Target, a MIP18 family-like domain-containing protein from Rhodobacterales: MTAPISFALDDAPLEQVWARLDLVMDPELDEPVTDMGFIEAVSVIRTAPDQNTSTVHVSFRLPTYWCSPNFAFLMAEGIKRQIEVLPWVGQAVVTLQDHMAADEMNAAINAGASFGTVFAELQPDEDLAALREKFDIKAFQRRQEVVIKAMLAMGFLPAEIVKMPRALVETAAFTDPEAARQKIRYLAILDEKHLAPSPRDLAFPTYQGARIDDYAQYMDLLRSVRINMEFSGSLCRGLKRSRYQEADLSGDVPILVDFTAPNLTHACR

Starting design, a 69-residue minibinder: MIKRLIQFLKDMIKLFKKEVKKYDDDDDDDTAKDIKKLLDKLKDLLKKVEKAKNEKEAFKLINYFMINN

The predicted pose of the binder on its target:
């Protein structure tokens, strides 16, 4: 007869969980969910002292009640996937707080149903795996544009970009701090997707692993992706401001009350 | 309430009109054009949301817009 063993907080396991959470991005804002302050609580509960029986609980809250349930599902699945990569984790239990889809998502977690099943009922015309791939492609393309533009600013030519080896990008020193940060994230995606495993492989393949064929057309695509993501992020950030104005006034974490704040200035930056 | 969501979309349209003008003034015509194309789509979204029967339908329209743009 054994009850689950809950350990006191251990810096190494929690540090590993937080490090994995840093890899989960808000697809609209292109920022880690940790930096955005979405993660409310993390706890580790061991069910038995062996290799992979621990349960990690993560609760998160999005900035608005109105955020797209598709983005909420993508982030929740990303949180679960990233934590379950840890070899000592048996499962991650993810709880979404204070959102229009929270009841459906949290019920699925508690019942052991897949996110795909719940997502199909809410969005019957869409497949969660296909949606995740769509946003993975956007995240790749967005970061790729930043790194390409940084290489161009260093004096490289389009002909050099399309055949540039990964090693050259790895050693490049960008003076723009944002470009340097995005290079780290871009190289991590290349690793995750196995797109350039060797230092001699192309630094800037298409998402499918092909050489860029028409540079000008490809750069037009990347600009369009950037503009679309910034536009969608502005919608989300505007809703966030309305919610936090309500919280400041009451001191509580309220249900969303008012979208009509007359000054939503420059939310899209 | 759908009325609050409609007002939010109207406020966002106003904000993005200012963004288009800002990039036009900076001679970044390509960015201004790309934003204006999305702004026109946002105006179409507003018209659909104004006809939505309830909040669930309105948010389904908004979520579809964000996924496809």
């Amino acid at each position: 007869m054994t009850a689950p063993i809950s350990f006191a907080l251990d810096d190494a396991p929690l540090e590993q969980v937080w490090a994995r959470l840093d890899l989960v991005m808000d697809p609209e804002l292109d920022e880690p969910v940790t930096d955005m302050g979405f993660i409310e609580a993390v706890s580790v509960i061991r069910t038995a002292p062996d290799q992979n029986t621990s349960t990690v609980h993560v609760s998160f809250r999005l900035p608005t009640y109105w955020c797209s349930p598709n983005f909420a599902f993508l982030m929740a699945e990303g949180i679960k996937r990233q934590i379950e990569v840890l070899p000592w984790v048996g499962q991650a239990v993810v709880t979404l707080q204070d959102h229009m889809a929270a009841d459906e998502m949290n019920a699925a977690i508690n019942a052991g149903a897949s996110f795909g099943t719940v997502f199909a009922e809410l969005q019957p015309d869409e497949d969660l795996a296909a949606l995740r791939e769509k946003f993975d492609i956007k995240a790749f393309q967005r970061r790729q544009e930043v790194v390409i533009k940084a290489m161009l600013a260093m004096g490289f030519l389009p002909a050099e970009i399309v055949k540039m080896p990964r090693a050259l990008v790895e050693t490049a020193a960008f003076t723009d701090p944002e470009a340097a940060r995005q290079k780290i994230r871009y190289l991590a995606i290349l690793d995750e997707k196995h797109l350039a495993p060797s230092p001699r492989d192309l630094a800037f393949p298409t998402y499918q692993g092909a050489r860029i064929d028409d540079y000008a057309q490809y750069m037009d695509l990347l600009r369009s992706v950037r503009i679309n993501m910034e536009f969608s992020g502005s919608l989300c950030r505007g809703l966030k401001r309305s919610r936090y104005q309500e919280a400041d006034l009451s001191g509580d974490v309220p249900i969303l009350v008012d979208f009509t704040a007359p000054n939503l200035t420059h939310a899209c930056r | 309430m759908i009325k609050r969501l409609i007002q939010f979309l109207k406020d966002m349209i106003k904000l993005f009109k200012k963004e288009v003008k800002k990039y036009d003034d900076d001679d970044d015509d390509d960015t201004a054009k790309d934003i204006k194309k999305l702004l026109d789509k946002l105006k179409d979204l507003l018209k659909k949301v104004e006809k939505a029967k309830n909040e669930k339908e309105a948010f389904k329209l908004i979520n579809y817009f964000m996924i496809n743009n």

The site centres on a helical stretch of the target, from Arg223 to Gly238. The binder's three helices surround target Phe231 and Leu235 with nonpolar side chains, while binder Asp34 forms a salt bridge with target Arg223. The third helix also reaches a target loop carrying Trp66 and Ser68. All structures and effects on binding here are computed predictions, not measurements. Each step mutates the current lead, the best design so far, and only improvements carry forward.

Binding by the p.Leu39Met variant is predicted to resemble that of the starting design. Neither leucine nor the more flexible methionine makes a steady target contact from this helix 2 position, which may explain the indifference. Binder Asn63 loses its packing against target Ser68 at no evident cost.

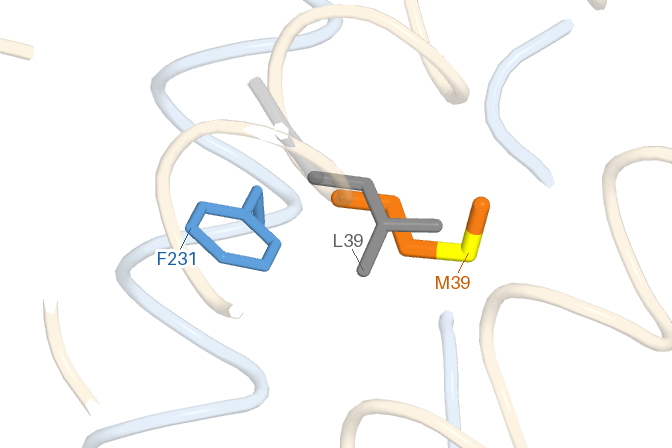
The p.Leu39Met mutation with target Phe231, showing the old side chain in gray, the new one in orange and the target in blue. Dashes in these pictures mark polar contacts in a single prediction; the text goes by what most predictions agree on, which may be fewer bonds.

The p.Asn63His mutation is predicted to be a neutral change. In helix 3, asparagine hydrogen-bonds to target Ser68, whereas histidine only rests against it. That hydrogen bond seems dispensable, and the lead is unchanged.

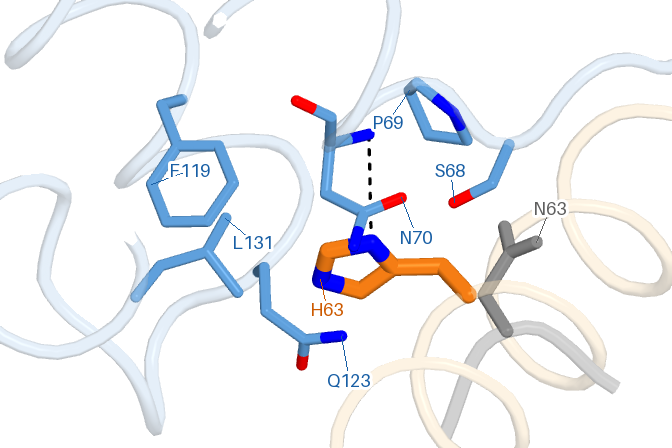
The p.Asn63His mutation with target Ser68, Pro69 and Asn70.

For p.Asp30Gly/p.Phe59His, we'd expect stronger binding than the current lead's. Position 30 in helix 2 only grazes target Arg223 before and after. In helix 3, the smaller, more polar histidine keeps phenylalanine's contact with target Trp66 but loses Met100. Elsewhere, binder Asp34 gains target Ser224, and binder Ile67 loses target Leu131. These contacts do not clearly explain the gain, and neither mutation can be credited alone. Both carry forward.

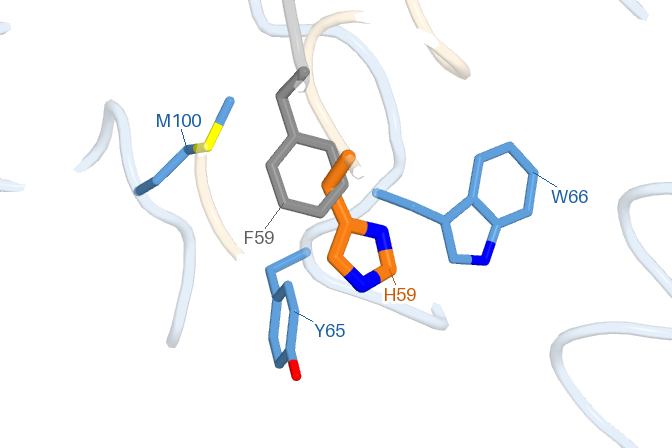
The p.Phe59His mutation with target Tyr65, Trp66 and Met100.

Modelled binding by p.Thr31Ser/p.Phe65Met is much like the current lead's. Serine in helix 2 brushes target Arg223 and Ile227, as threonine does. Methionine in helix 3 preserves the contact with target Phe231, which binder Asn69 now also meets. An aromatic ring appears unnecessary at position 65, but neither mutation is kept.

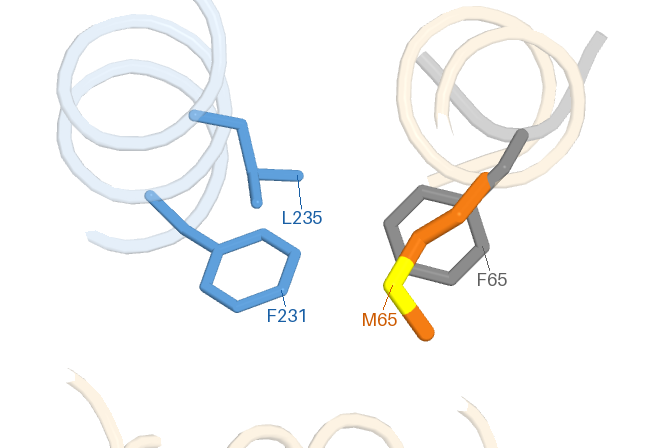
The p.Phe65Met mutation with target Phe231 and Leu235.

The prediction for p.Asn69Leu is a better binder. The binder's terminal asparagine makes backbone hydrogen bonds with target Lys138 and Asn228. Leucine instead lies against target Phe231 and Ser232, plausibly extending the nonpolar cover over the aromatic ring. This variant becomes the lead.

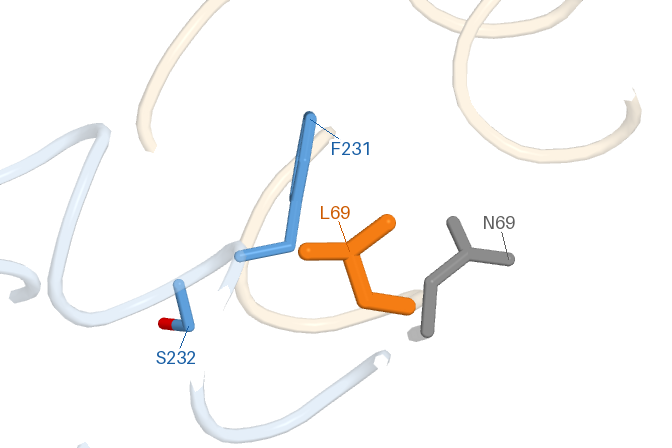
The p.Asn69Leu mutation with target Phe231 and Ser232.

With p.Gly30Lys, we'd expect binding on par with the current lead's. Where glycine only skims target Arg223, lysine contacts both Arg223 and Asp220 and forms a salt bridge with the latter. The cost of desolvating and ordering a long charged side chain may cancel the attraction. Gly30 stays.

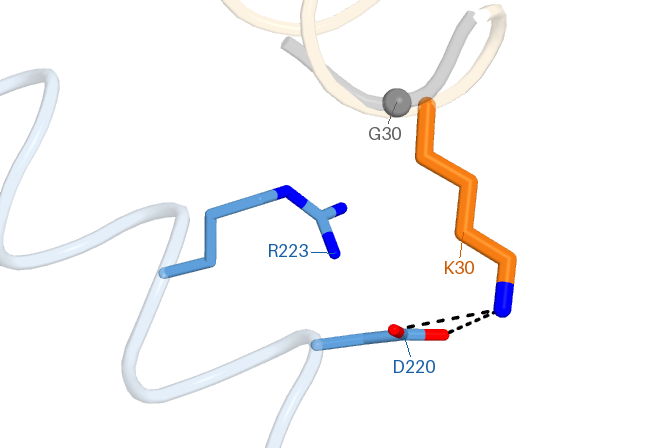
The p.Gly30Lys mutation with target Asp220 and Arg223.

Predicted binding by p.Leu69Trp trails that of the current lead. Tryptophan retains target Phe231, trades Ser232 for Asn228 and makes a backbone hydrogen bond with Lys138. Its large, rigid ring may fit this spot less comfortably than leucine, which is retained.

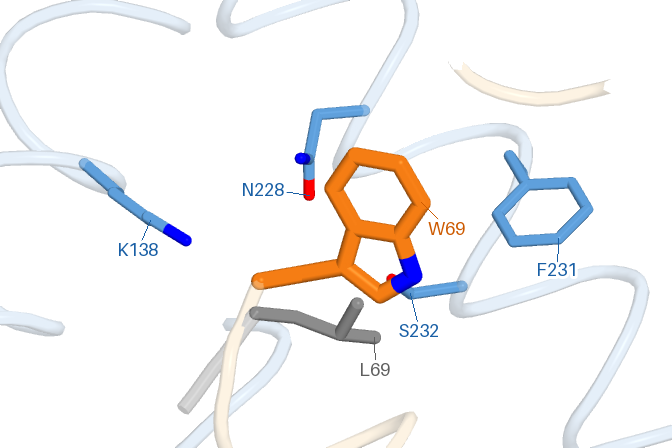
The p.Leu69Trp mutation with target Lys138, Asn228, Phe231 and Ser232.

The p.Gly30Leu/p.Leu38Val step is computed to be roughly neutral. In helix 2, Leu30 makes fuller contact with target Arg223, while the shorter Val38 keeps target Phe231 but loses Ile227 and Asn228. Binder Ile35 also parts from target Phe259. The mutations may offset each other or may both matter little, and neither is adopted.

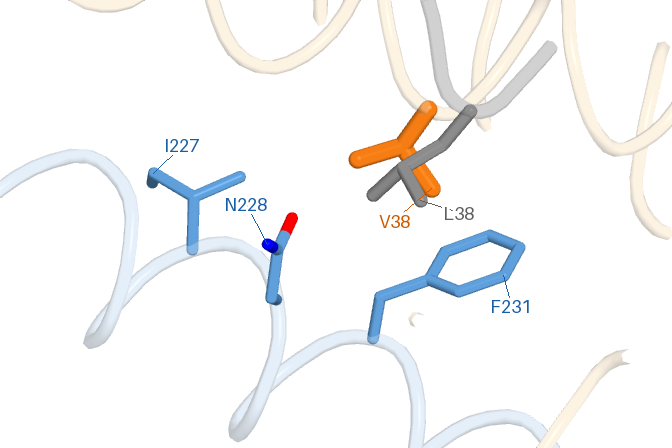
The p.Leu38Val mutation with target Ile227, Asn228 and Phe231.

For p.Glu19Lys, we'd expect binding to match the current lead's. This helix 1 glutamate has no consistent target partner, and lysine only just reaches target Thr260. The position is probably too peripheral for a charge reversal to matter, and Glu19 remains.

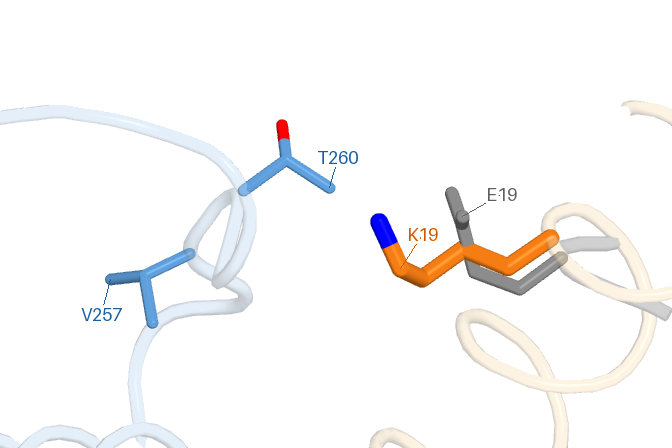
The p.Glu19Lys mutation with target Val257 and Thr260.

Binding by p.Phe16Tyr is predicted to surpass that of the current lead. The helix 1 ring stays against target Phe231 but no longer meets Leu256. Binder Ile67 regains target Leu131, while binder Ile35 loses target Phe259. A hydroxyl could suit a partly exposed interface edge, but no new hydrogen bond to the target appears, so the cause is uncertain. Tyr16 joins the lead.

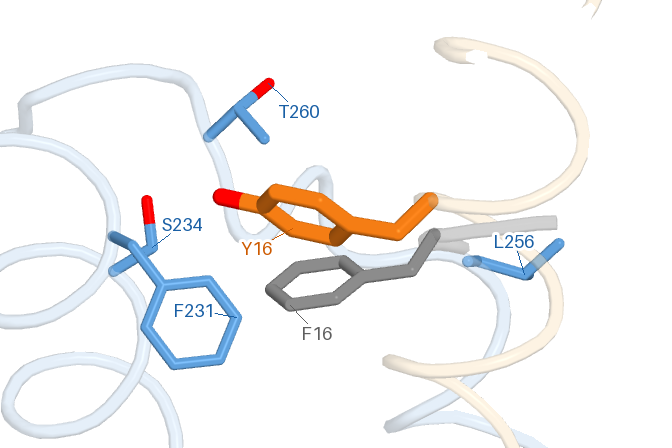
The p.Phe16Tyr mutation with target Phe231, Ser234, Leu256 and Thr260.

The prediction for p.Asp34Tyr/p.Leu69Met is a worse binder. Tyr34 in helix 2 still meets target Ser224 and Ile227 but gives up the salt bridge with Arg223. In the current lead, Leu69 touches target Phe231 and makes backbone hydrogen bonds with Lys134 and Lys138. Methionine keeps Phe231, adds Ser232 and shifts the backbone bonding to Asn228. Binder Leu38 also loses target Ile227 and Asn228. The missing salt bridge is a plausible cause, though this step does not isolate it. Both mutations are dropped.

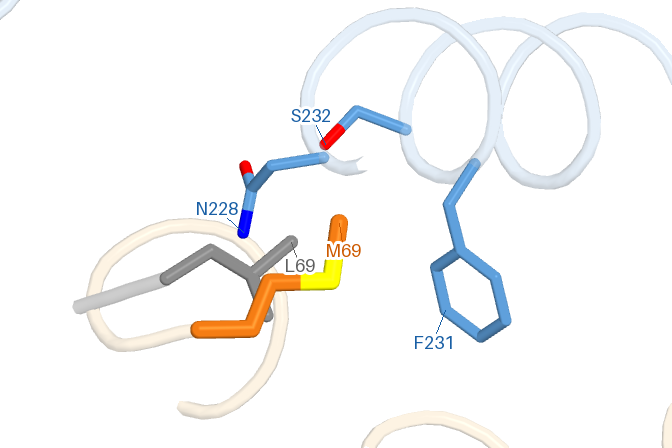
The p.Leu69Met mutation with target Asn228, Phe231 and Ser232.

For p.Leu42Lys/p.Glu55Leu, we'd expect far weaker binding than the current lead's. In the lead, Leu42 in helix 2 sits against target Phe231, and Glu55 in helix 3 forms a salt bridge with target Arg243. The variant cannot be placed reliably on the target, so its contacts are unknown. Putting a charge into the nonpolar cluster, removing the salt bridge, or both could be responsible. The pair is discarded.

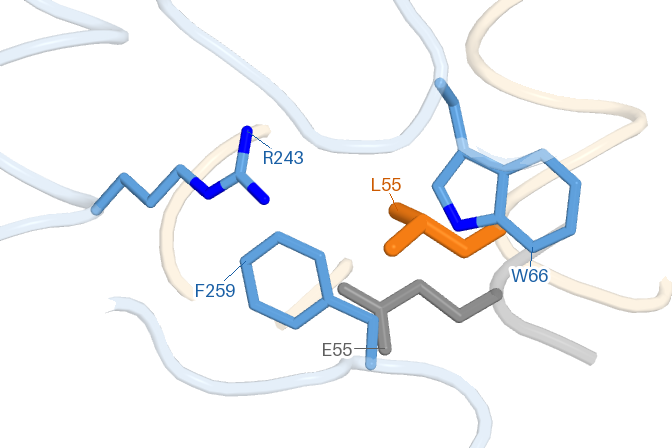
The p.Glu55Leu mutation with target Trp66, Arg243 and Phe259.

Computed binding by p.Leu5Ala resembles the current lead's. Leucine in helix 1 lightly touches target Leu239, and alanine is similarly marginal beside Leu239 and Ser242. Binder Arg4 gains target Ser242, binder Asp34 hydrogen-bonds to target Ser224, and binder Thr31 loses target Ile227. Bulk at position 5 seems to add little, though Leu5 stays.

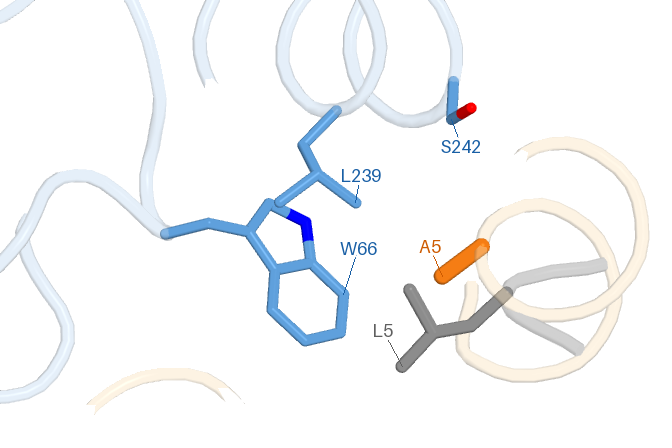
The p.Leu5Ala mutation with target Trp66, Leu239 and Ser242.

The p.Leu69Arg mutation is predicted to give a worse binder. Arginine forms a salt bridge with target Glu28 and hydrogen bonds with Asn228 and Ser232. However, it abandons leucine's contact with target Phe231 and brings positive charge close to Lys138. The polar gains apparently fail to repay the lost packing and added repulsion, and the lead keeps leucine.

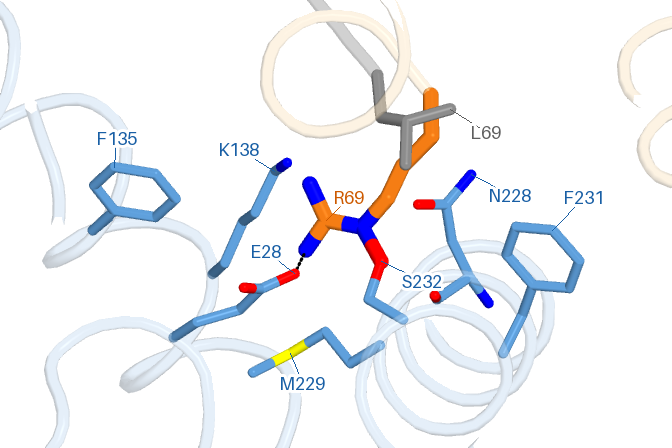
The p.Leu69Arg mutation with target Glu28, Lys138, Asn228, Phe231 and Ser232.

For p.Phe8Leu, we'd expect stronger binding than the current lead's. Leucine in helix 1 keeps the contacts with target Leu235, Gly238 and Leu239 and loses Phe259. Binder Ile35 now meets target Ile227, binder Lys56 meets target Trp66, and binder Asn63 hydrogen-bonds to that tryptophan's backbone. Binder Thr31 and Leu38 leave target Ile227, and Leu38 also leaves Asn228. The smaller side chain may let the helices settle differently across the site. The mutation is kept.

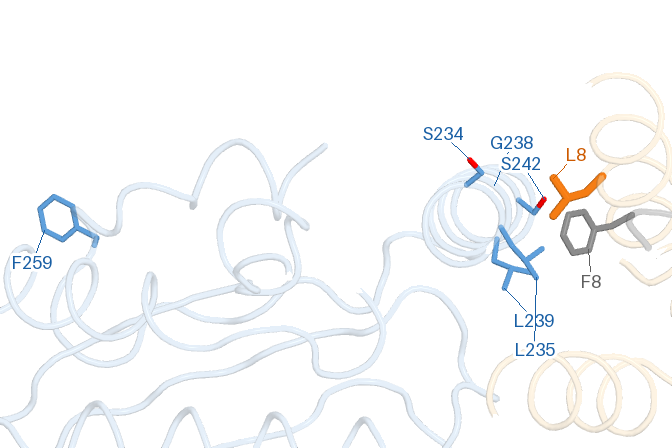
The p.Phe8Leu mutation with target Leu235, Gly238, Leu239 and Phe259.

The best design overall is p.Phe8Leu/p.Phe16Tyr/p.Asp30Gly/p.Phe59His/p.Asn69Leu. It is predicted to bind far better than the start, and its interface is modelled with confidence.

Final sequence: MIKRLIQLLKDMIKLYKKEVKKYDDDDDDGTAKDIKKLLDKLKDLLKKVEKAKNEKEAHKLINYFMINL

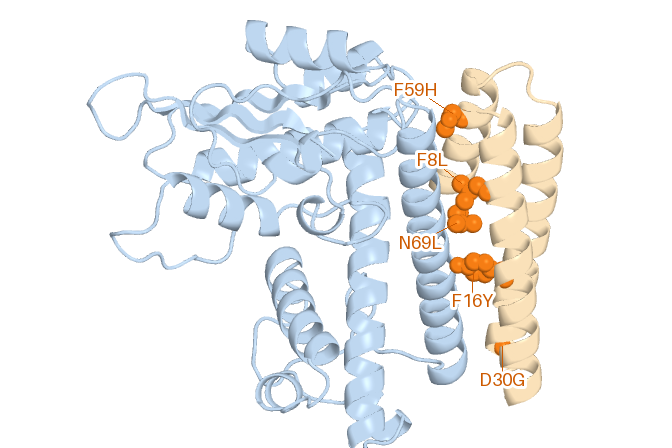
The final complex, with the target in pale blue, the binder in pale orange and side chains that differ from the start as orange spheres.

The predictions favor a largely nonpolar cluster around target Phe231 and Leu235, supplied by binder Leu8, Met12, Tyr16, Leu38, Leu42, Phe65, Met66 and Leu69. Fit seems to matter more than bulk: leucine is preferred to phenylalanine at position 8, and to asparagine, tryptophan or arginine at 69. Position 16 favors tyrosine over phenylalanine. Around this cluster, acidic binder Asp34 pairs with target Arg223, and binder Lys56, His59 and Asn63 meet the target's Trp66 loop. His59 is supported only together with Gly30.

The predictions argue against a very bulky or positively charged side chain at position 69. They also favor keeping Leu42 nonpolar and Asp34 and Glu55 acidic, although that evidence comes from paired mutations, and Glu55 ends up near the like-charged target Glu246. Peripheral changes at binder positions 5, 19 and 39, or an extra salt bridge from position 30, bring no predicted benefit.